# A nanobody against a cyanobacterial response regulator

Target, a response regulator from Cyanophyceae: MSASPRLQILLIEDNLAEARLLQEILKGSPKENFAFNHVQRLGDALTVLEKGEKFDIILLDLTLPDSQGLNSLPKLQSHPQNLPIIVLTHYQDEELALEAVRQGAQDYLVKRDVSLDILLRSLHYAIQRHCLARELARKIRP

Starting nanobody, numbered sequentially: QVQLVESGGGLVQPGRSLRLSCAASGYTFIIIIWAWYRQAPGKQRELVASISVFGNTDYADSVKGRFTISRDNGKNTVYLQMNSLKPEDTAVYYCNVYPSDYWGQGTQVTVSS

Predicted structure:
């Protein structure tokens, strides 16, 4: 039983050490809890979403055993939950990460540079930007 | 300056219902998580229910099936529908926003014959 409200994260990352590090960084938050569902493959992420498990945000490594380049992004974006996505990248892949943002990811983070403050800010702003975009789309609908 | 104002508390008989509201003013961003807490005399404050901006809810075991949290983003307001009230639900109920950690002043709910 949680004493604090939770943000629910779908973490899609095939590197177990990097996934663990992100989870440990977020444990440092003094006031927020985070619930993770960590999967190592795109297919597993899609299965979890299809089962109806609810999330607030996706953290996505573009380098997965079953996905190349940006192929994972449109498959995740098309799910009815319509979740904000932050891309996790290495320094050498920043151009690919920038293209993911052009295609609708809310942000990207270079894994080696992630700190608690950077990650919290990115999570919160990604949710804010995503919600504003959805609100504007509702108001423009005929 | 953010203010949270709870309303809807009162004295009710067991088995009856109340609907609590909490409105935020002075807030320019969408609230990511709304939460309701309660504190009975001599007890620690406990989380009752929470709802994320995407509608993901969580409930304390003691209120599951009886209480429903909801939110209206257009009014910057969260609600707690409390059905089948019991004397054990007697407490001051507080709304709270996460992660910014603003609190309302609380509204008293008393369930008694």

All structures and effects on binding described here were computational predictions, not measurements.

## CDR2 and its CDR1 neighbours

The first candidate carried I30P/V53G/F54E. In the starting design, the initial reference, Ile30 made a backbone hydrogen bond to target Gln128 and, like Val53, touched target Cys131. Phe54 lay against target Asp56, Pro84, Ile127, His130, Cys131 and Arg134. Computed binding fell sharply. Glu54 formed a salt bridge with Arg134 but gave up most of the ring's contacts, Gly53 hardly reached Cys131, and Pro30 lost the hydrogen bond. Any of these losses could have contributed.

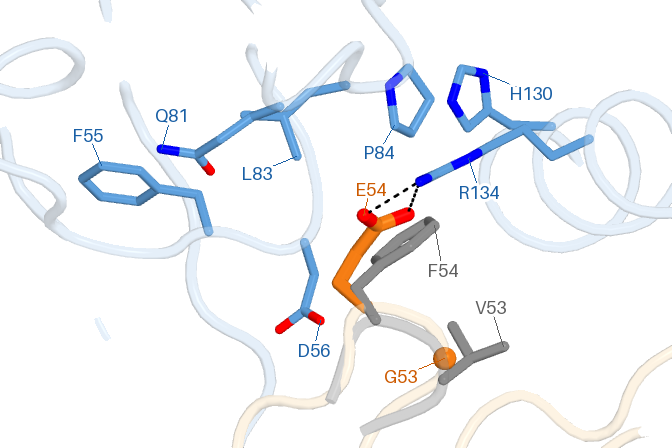
F54E and V53G near target Asp56, Pro84 and Arg134, with old side chains gray, new ones orange and target residues blue. In every panel, a dashed line is a polar contact in that particular model; a bond that most other predictions lack is treated as absent in the text.

F54Y added only a hydroxyl to the ring lying between target Pro84 and the helix bearing Ile127. The predicted effect was negative. Tyr54 kept the other contacts but lost Ile127 and Cys131, suggesting that a polar tip suited this nonpolar patch poorly.

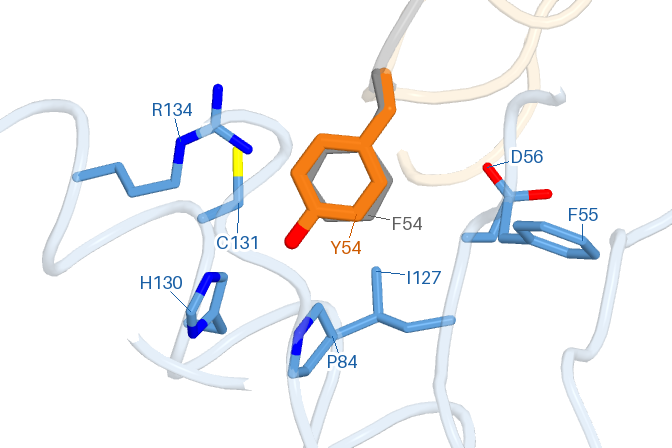
F54Y beside target Pro84, Ile127 and Cys131.

I33D/N56V/D58A altered Ile33, which touched target Pro5 and Leu7; Asn56, which hydrogen-bonded to target Asp56 and the Phe55 backbone; and Asp58, which paired with target Arg6. The modelled interaction became far weaker, with no reliable binding geometry. A charge beside nonpolar residues and the removal of polar partners were both plausible causes.

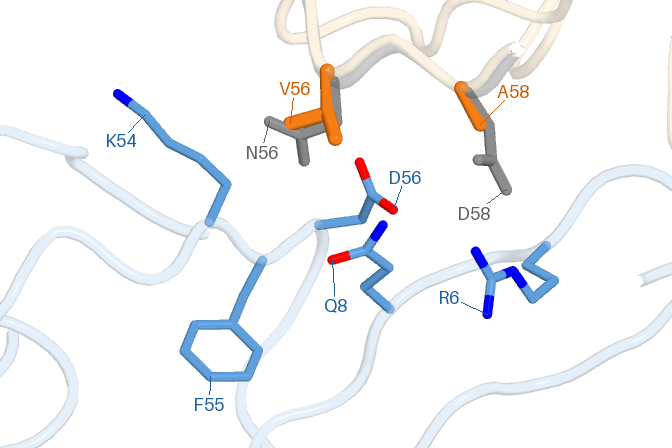
N56V and D58A, overlaid on the reference pose, near target Arg6, Phe55 and Asp56.

F54N replaced the ring touching target Pro84, Ile127 and Cys131 with a small amide. It was predicted to weaken binding. Asn54 hydrogen-bonded to target Arg134 and the Phe55 backbone, but these bonds apparently could not repay the lost nonpolar packing.

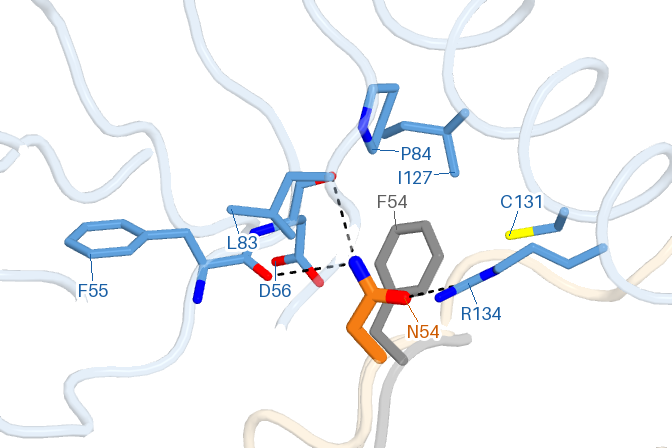
F54N among target Phe55, Pro84, Ile127 and Arg134.

## Around the target's Gln128 and Cys131

F29D/Y59H changed Phe29, which rested on target Gln128, and Tyr59, which had no stable contact. Computed binding went up, and this candidate became the reference. Asp29 only grazed Gln128 and His59 only grazed target Met1, but the binder's Ile30 and Ile32 now packed against Gln128, and Ile32 also reached target Leu7. CDR1 may have settled more closely, although neither substitution was tested alone.

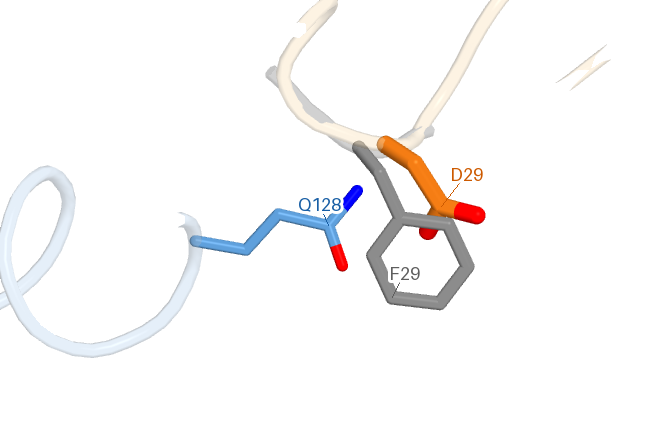
F29D beside target Gln128.

V53A trimmed a side chain in contact with target Cys131. The predicted effect was positive, and the substitution was carried forward. Ala53 still touched Cys131, while framework Asn73 gained a hydrogen bond to target Glu135. The smaller residue probably let the helix approach without sacrificing contact.

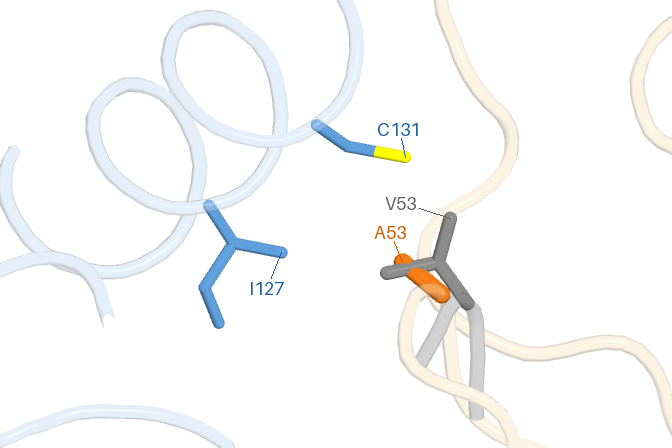
V53A near target Ile127 and Cys131.

## CDR3 and the surface facing Leu7

Y98F/P99T modified Tyr98, then against target Pro5, Lys31 and Glu32, and Pro99, against target His124. The modelled interaction got weaker. Phe98 lay against Glu32 and His124, while Thr99 left His124 and scarcely met Lys31. Losing either the hydroxyl or proline's rigidity might have rearranged the loop.

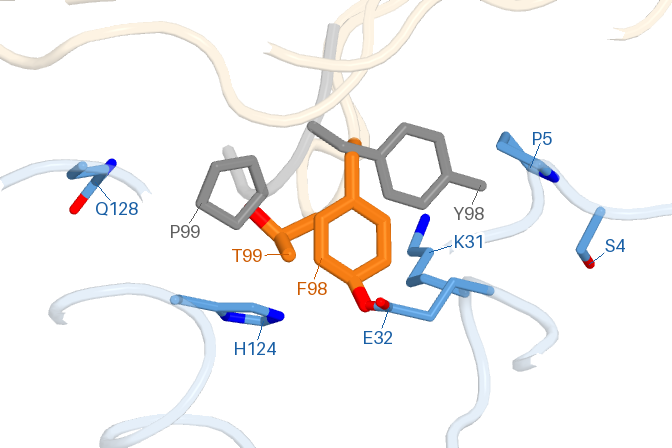
Y98F and P99T near target Pro5, Lys31, Glu32 and His124.

S52N enlarged a residue that hydrogen-bonded to target Asp56. It was predicted to be harmless but no help, and was not retained. Asn52 kept that bond and the binder's Tyr98 gained one to target His124, but the binder's Asn56 lost its bonds to target Phe55 and Asp56. Gains and losses seemed to cancel.

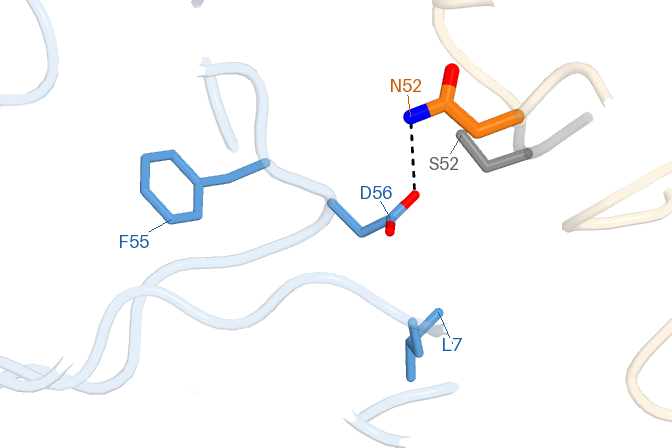
S52N beside target Leu7, Phe55 and Asp56.

I33L/S52T/D58A involved Ile33, on target Pro5 and Leu7; Ser52, bonded to target Asp56; and Asp58, by now only brushing target Arg6. The combination was predicted to strengthen binding and became the reference. Thr52 preserved the hydrogen bond and added packing against Leu7 and Asp56, Leu33 kept Pro5, and Ala58 made no lasting contact. The binder's Tyr98 shifted toward target Asn33. Threonine's extra methyl offered a plausible explanation, though its contribution was not isolated.

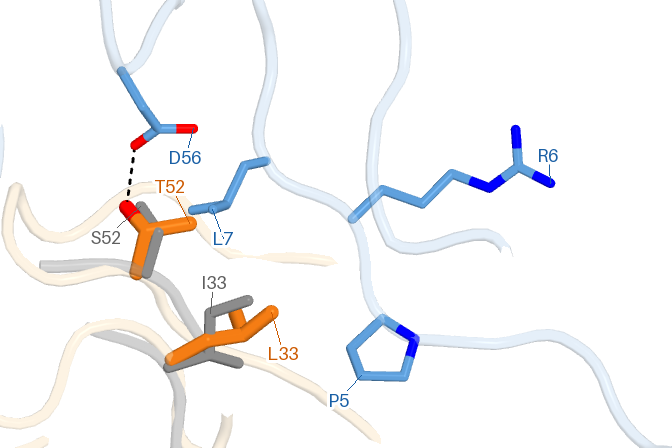
I33L and S52T near target Pro5, Leu7 and Asp56.

Y98G removed a side chain that now touched target Leu7, Asn33 and His124 and hydrogen-bonded to the histidine. Computed binding went down. Gly98 had no persistent contact, and a new one between the binder's Asp101 and target Lys31 evidently did not compensate.

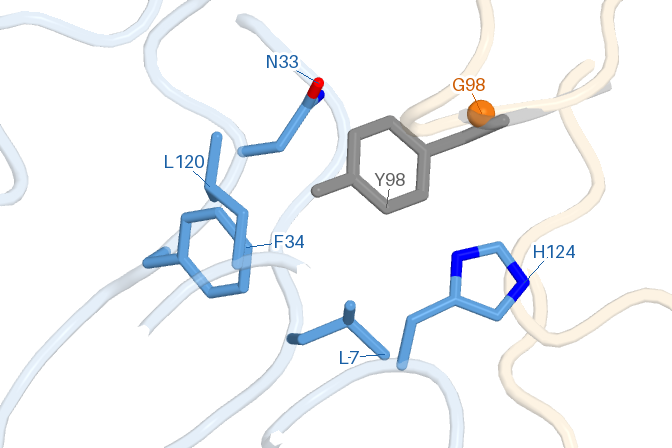
Y98G near target Leu7, Asn33 and His124.

Y98M offered the same Leu7, Asn33 and His124 site a flexible, nonpolar chain. This was predicted to be harmful. Met98 touched only target Lys31, suggesting that the site favored tyrosine's flat ring and hydrogen bond over hydrophobic bulk alone.

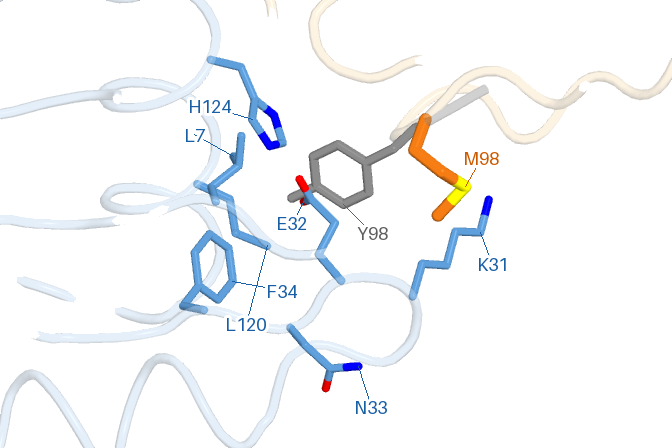
Y98M near target Leu7, Lys31, Asn33 and His124.

## The faces toward the helix and Pro5

I30W/T52I/F54W changed Ile30, at target Gln128 and Cys131; Thr52, at target Leu7 and Asp56; and Phe54, at target Pro84 and the helix. The predicted effect was strongly negative, and no dependable pose emerged. The tryptophans may have crowded the helix, and isoleucine lacked the hydroxyl for bonding to Asp56.

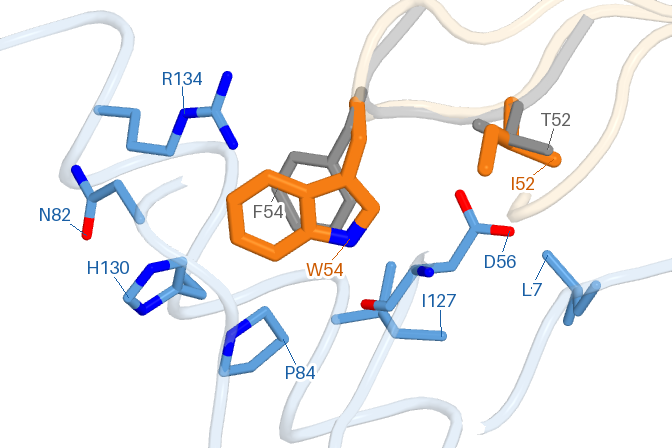
F54W and T52I, overlaid on the reference pose, near target Leu7, Asp56, Pro84 and Ile127.

I30F/I32T replaced Ile30, beside target Gln128 and Cys131, and Ile32, which spanned target Leu7, His124, Ile127 and Gln128. Computed binding dropped steeply, and the binder could not be placed with confidence. Threonine perhaps offered too little nonpolar surface, or phenylalanine too much bulk.

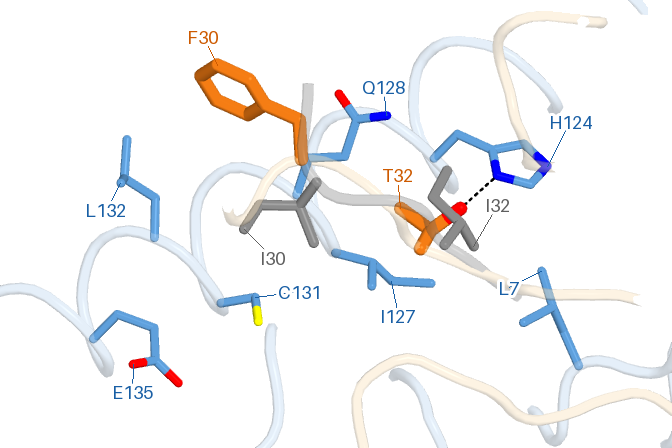
I32T and I30F near target Leu7, Ile127, Gln128 and Cys131.

L33A/S50A/P99S altered Leu33 and Ser50, both on target Pro5, and Pro99, on target His124. The modelled interaction became much weaker. Both alanines still touched Pro5, but Ser99 moved to target Glu32, framework Leu47 lost target Ser4 and Pro5, and Thr52 lost target Leu7. The scattered losses suggested that the binder had shifted.

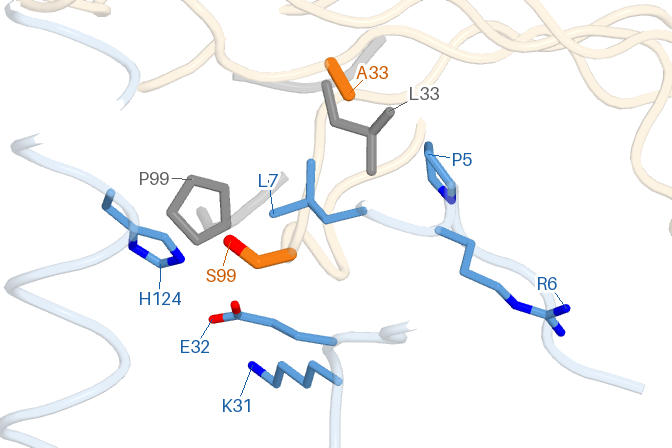
L33A and P99S near target Pro5, Glu32 and His124.

T52A/A53V shortened Thr52, which met target Leu7 and Asp56, and restored valine where Ala53 touched target Cys131. The pair was predicted to weaken binding. Ala52 lost the hydrogen bond and most of its packing. Val53 still touched Cys131, but the binder's Asn73 parted from target Glu135, reversing the gain seen with V53A.

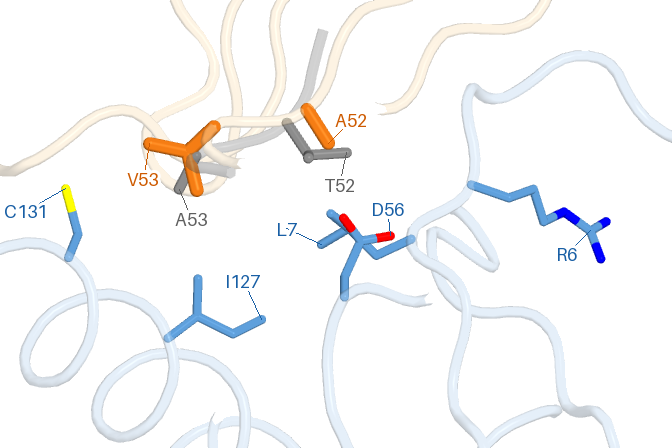
T52A and A53V near target Leu7, Asp56 and Cys131.

I32Q/L33F/T52L changed Ile32, between target Leu7 and the helix; Leu33, on target Pro5; and Thr52, bonded to target Asp56. It was predicted to be very harmful and yielded no trustworthy pose. Added polarity at position 32, added bulk and the missing hydroxyl were all possible causes.

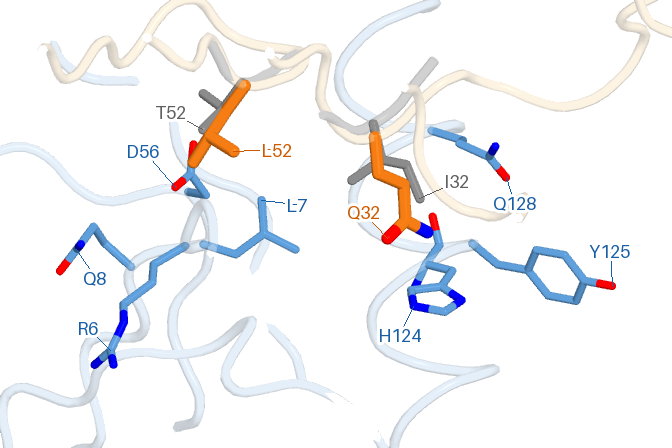
I32Q and T52L, overlaid on the reference pose, near target Leu7, Asp56, His124 and Gln128.

S50G/D101G removed the side chains of Ser50, against target Pro5, and Asp101, in a salt bridge with target Lys31. Computed binding went far down, leaving the pose uncertain. Besides losing those contacts, the glycines may have loosened the backbone.

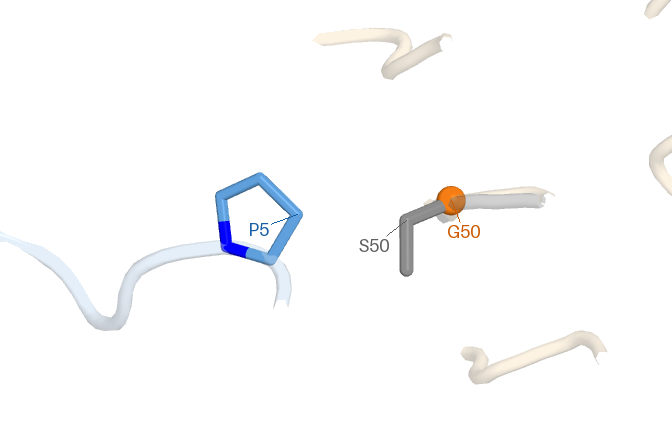
S50G, overlaid on the reference pose, beside target Pro5.

## What the target favored

The best design carried F29D/I33L/S52T/V53A/D58A/Y59H. Its interface was modelled with confidence, and its predicted binding was far stronger than that of the starting design.

Final sequence: QVQLVESGGGLVQPGRSLRLSCAASGYTDIIILWAWYRQAPGKQRELVASITAFGNTAHADSVKGRFTISRDNGKNTVYLQMNSLKPEDTAVYYCNVYPSDYWGQGTQVTVSS

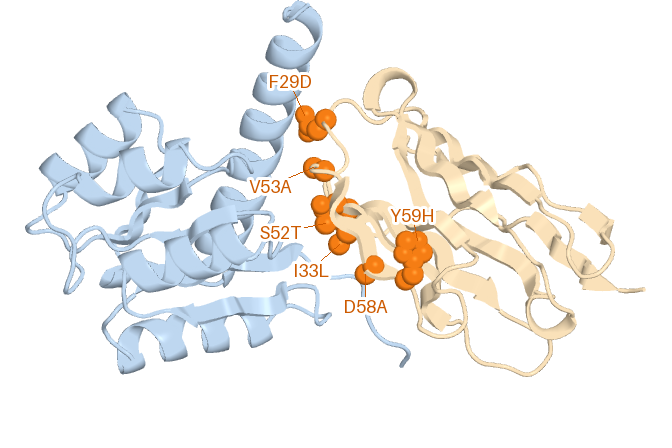
The final complex, with the target pale blue, the binder pale orange and side chains differing from the start as orange spheres.

The predictions favored phenylalanine at binder position 54, against target Pro84, Ile127 and Cys131, and tyrosine at 98, against target Leu7, Asn33 and His124. Alanine suited position 53 better than valine. Target Asp56 was best served by a small hydrogen-bonding residue at 52, threonine in the best design, together with the binder's Asn56.

On evidence from combined substitutions only, the predictions also favored keeping Ile30 and Ile32 against the helix, Leu33 and Ser50 around target Pro5, Pro99 at target His124 and Asp101 opposite target Lys31. The starting salt bridge to target Arg6 appeared dispensable. The changes to avoid were polar replacements for Phe54, loss of the ring at 98 and, less certainly, large aromatics at 30 or loss of hydrogen bonding at 52.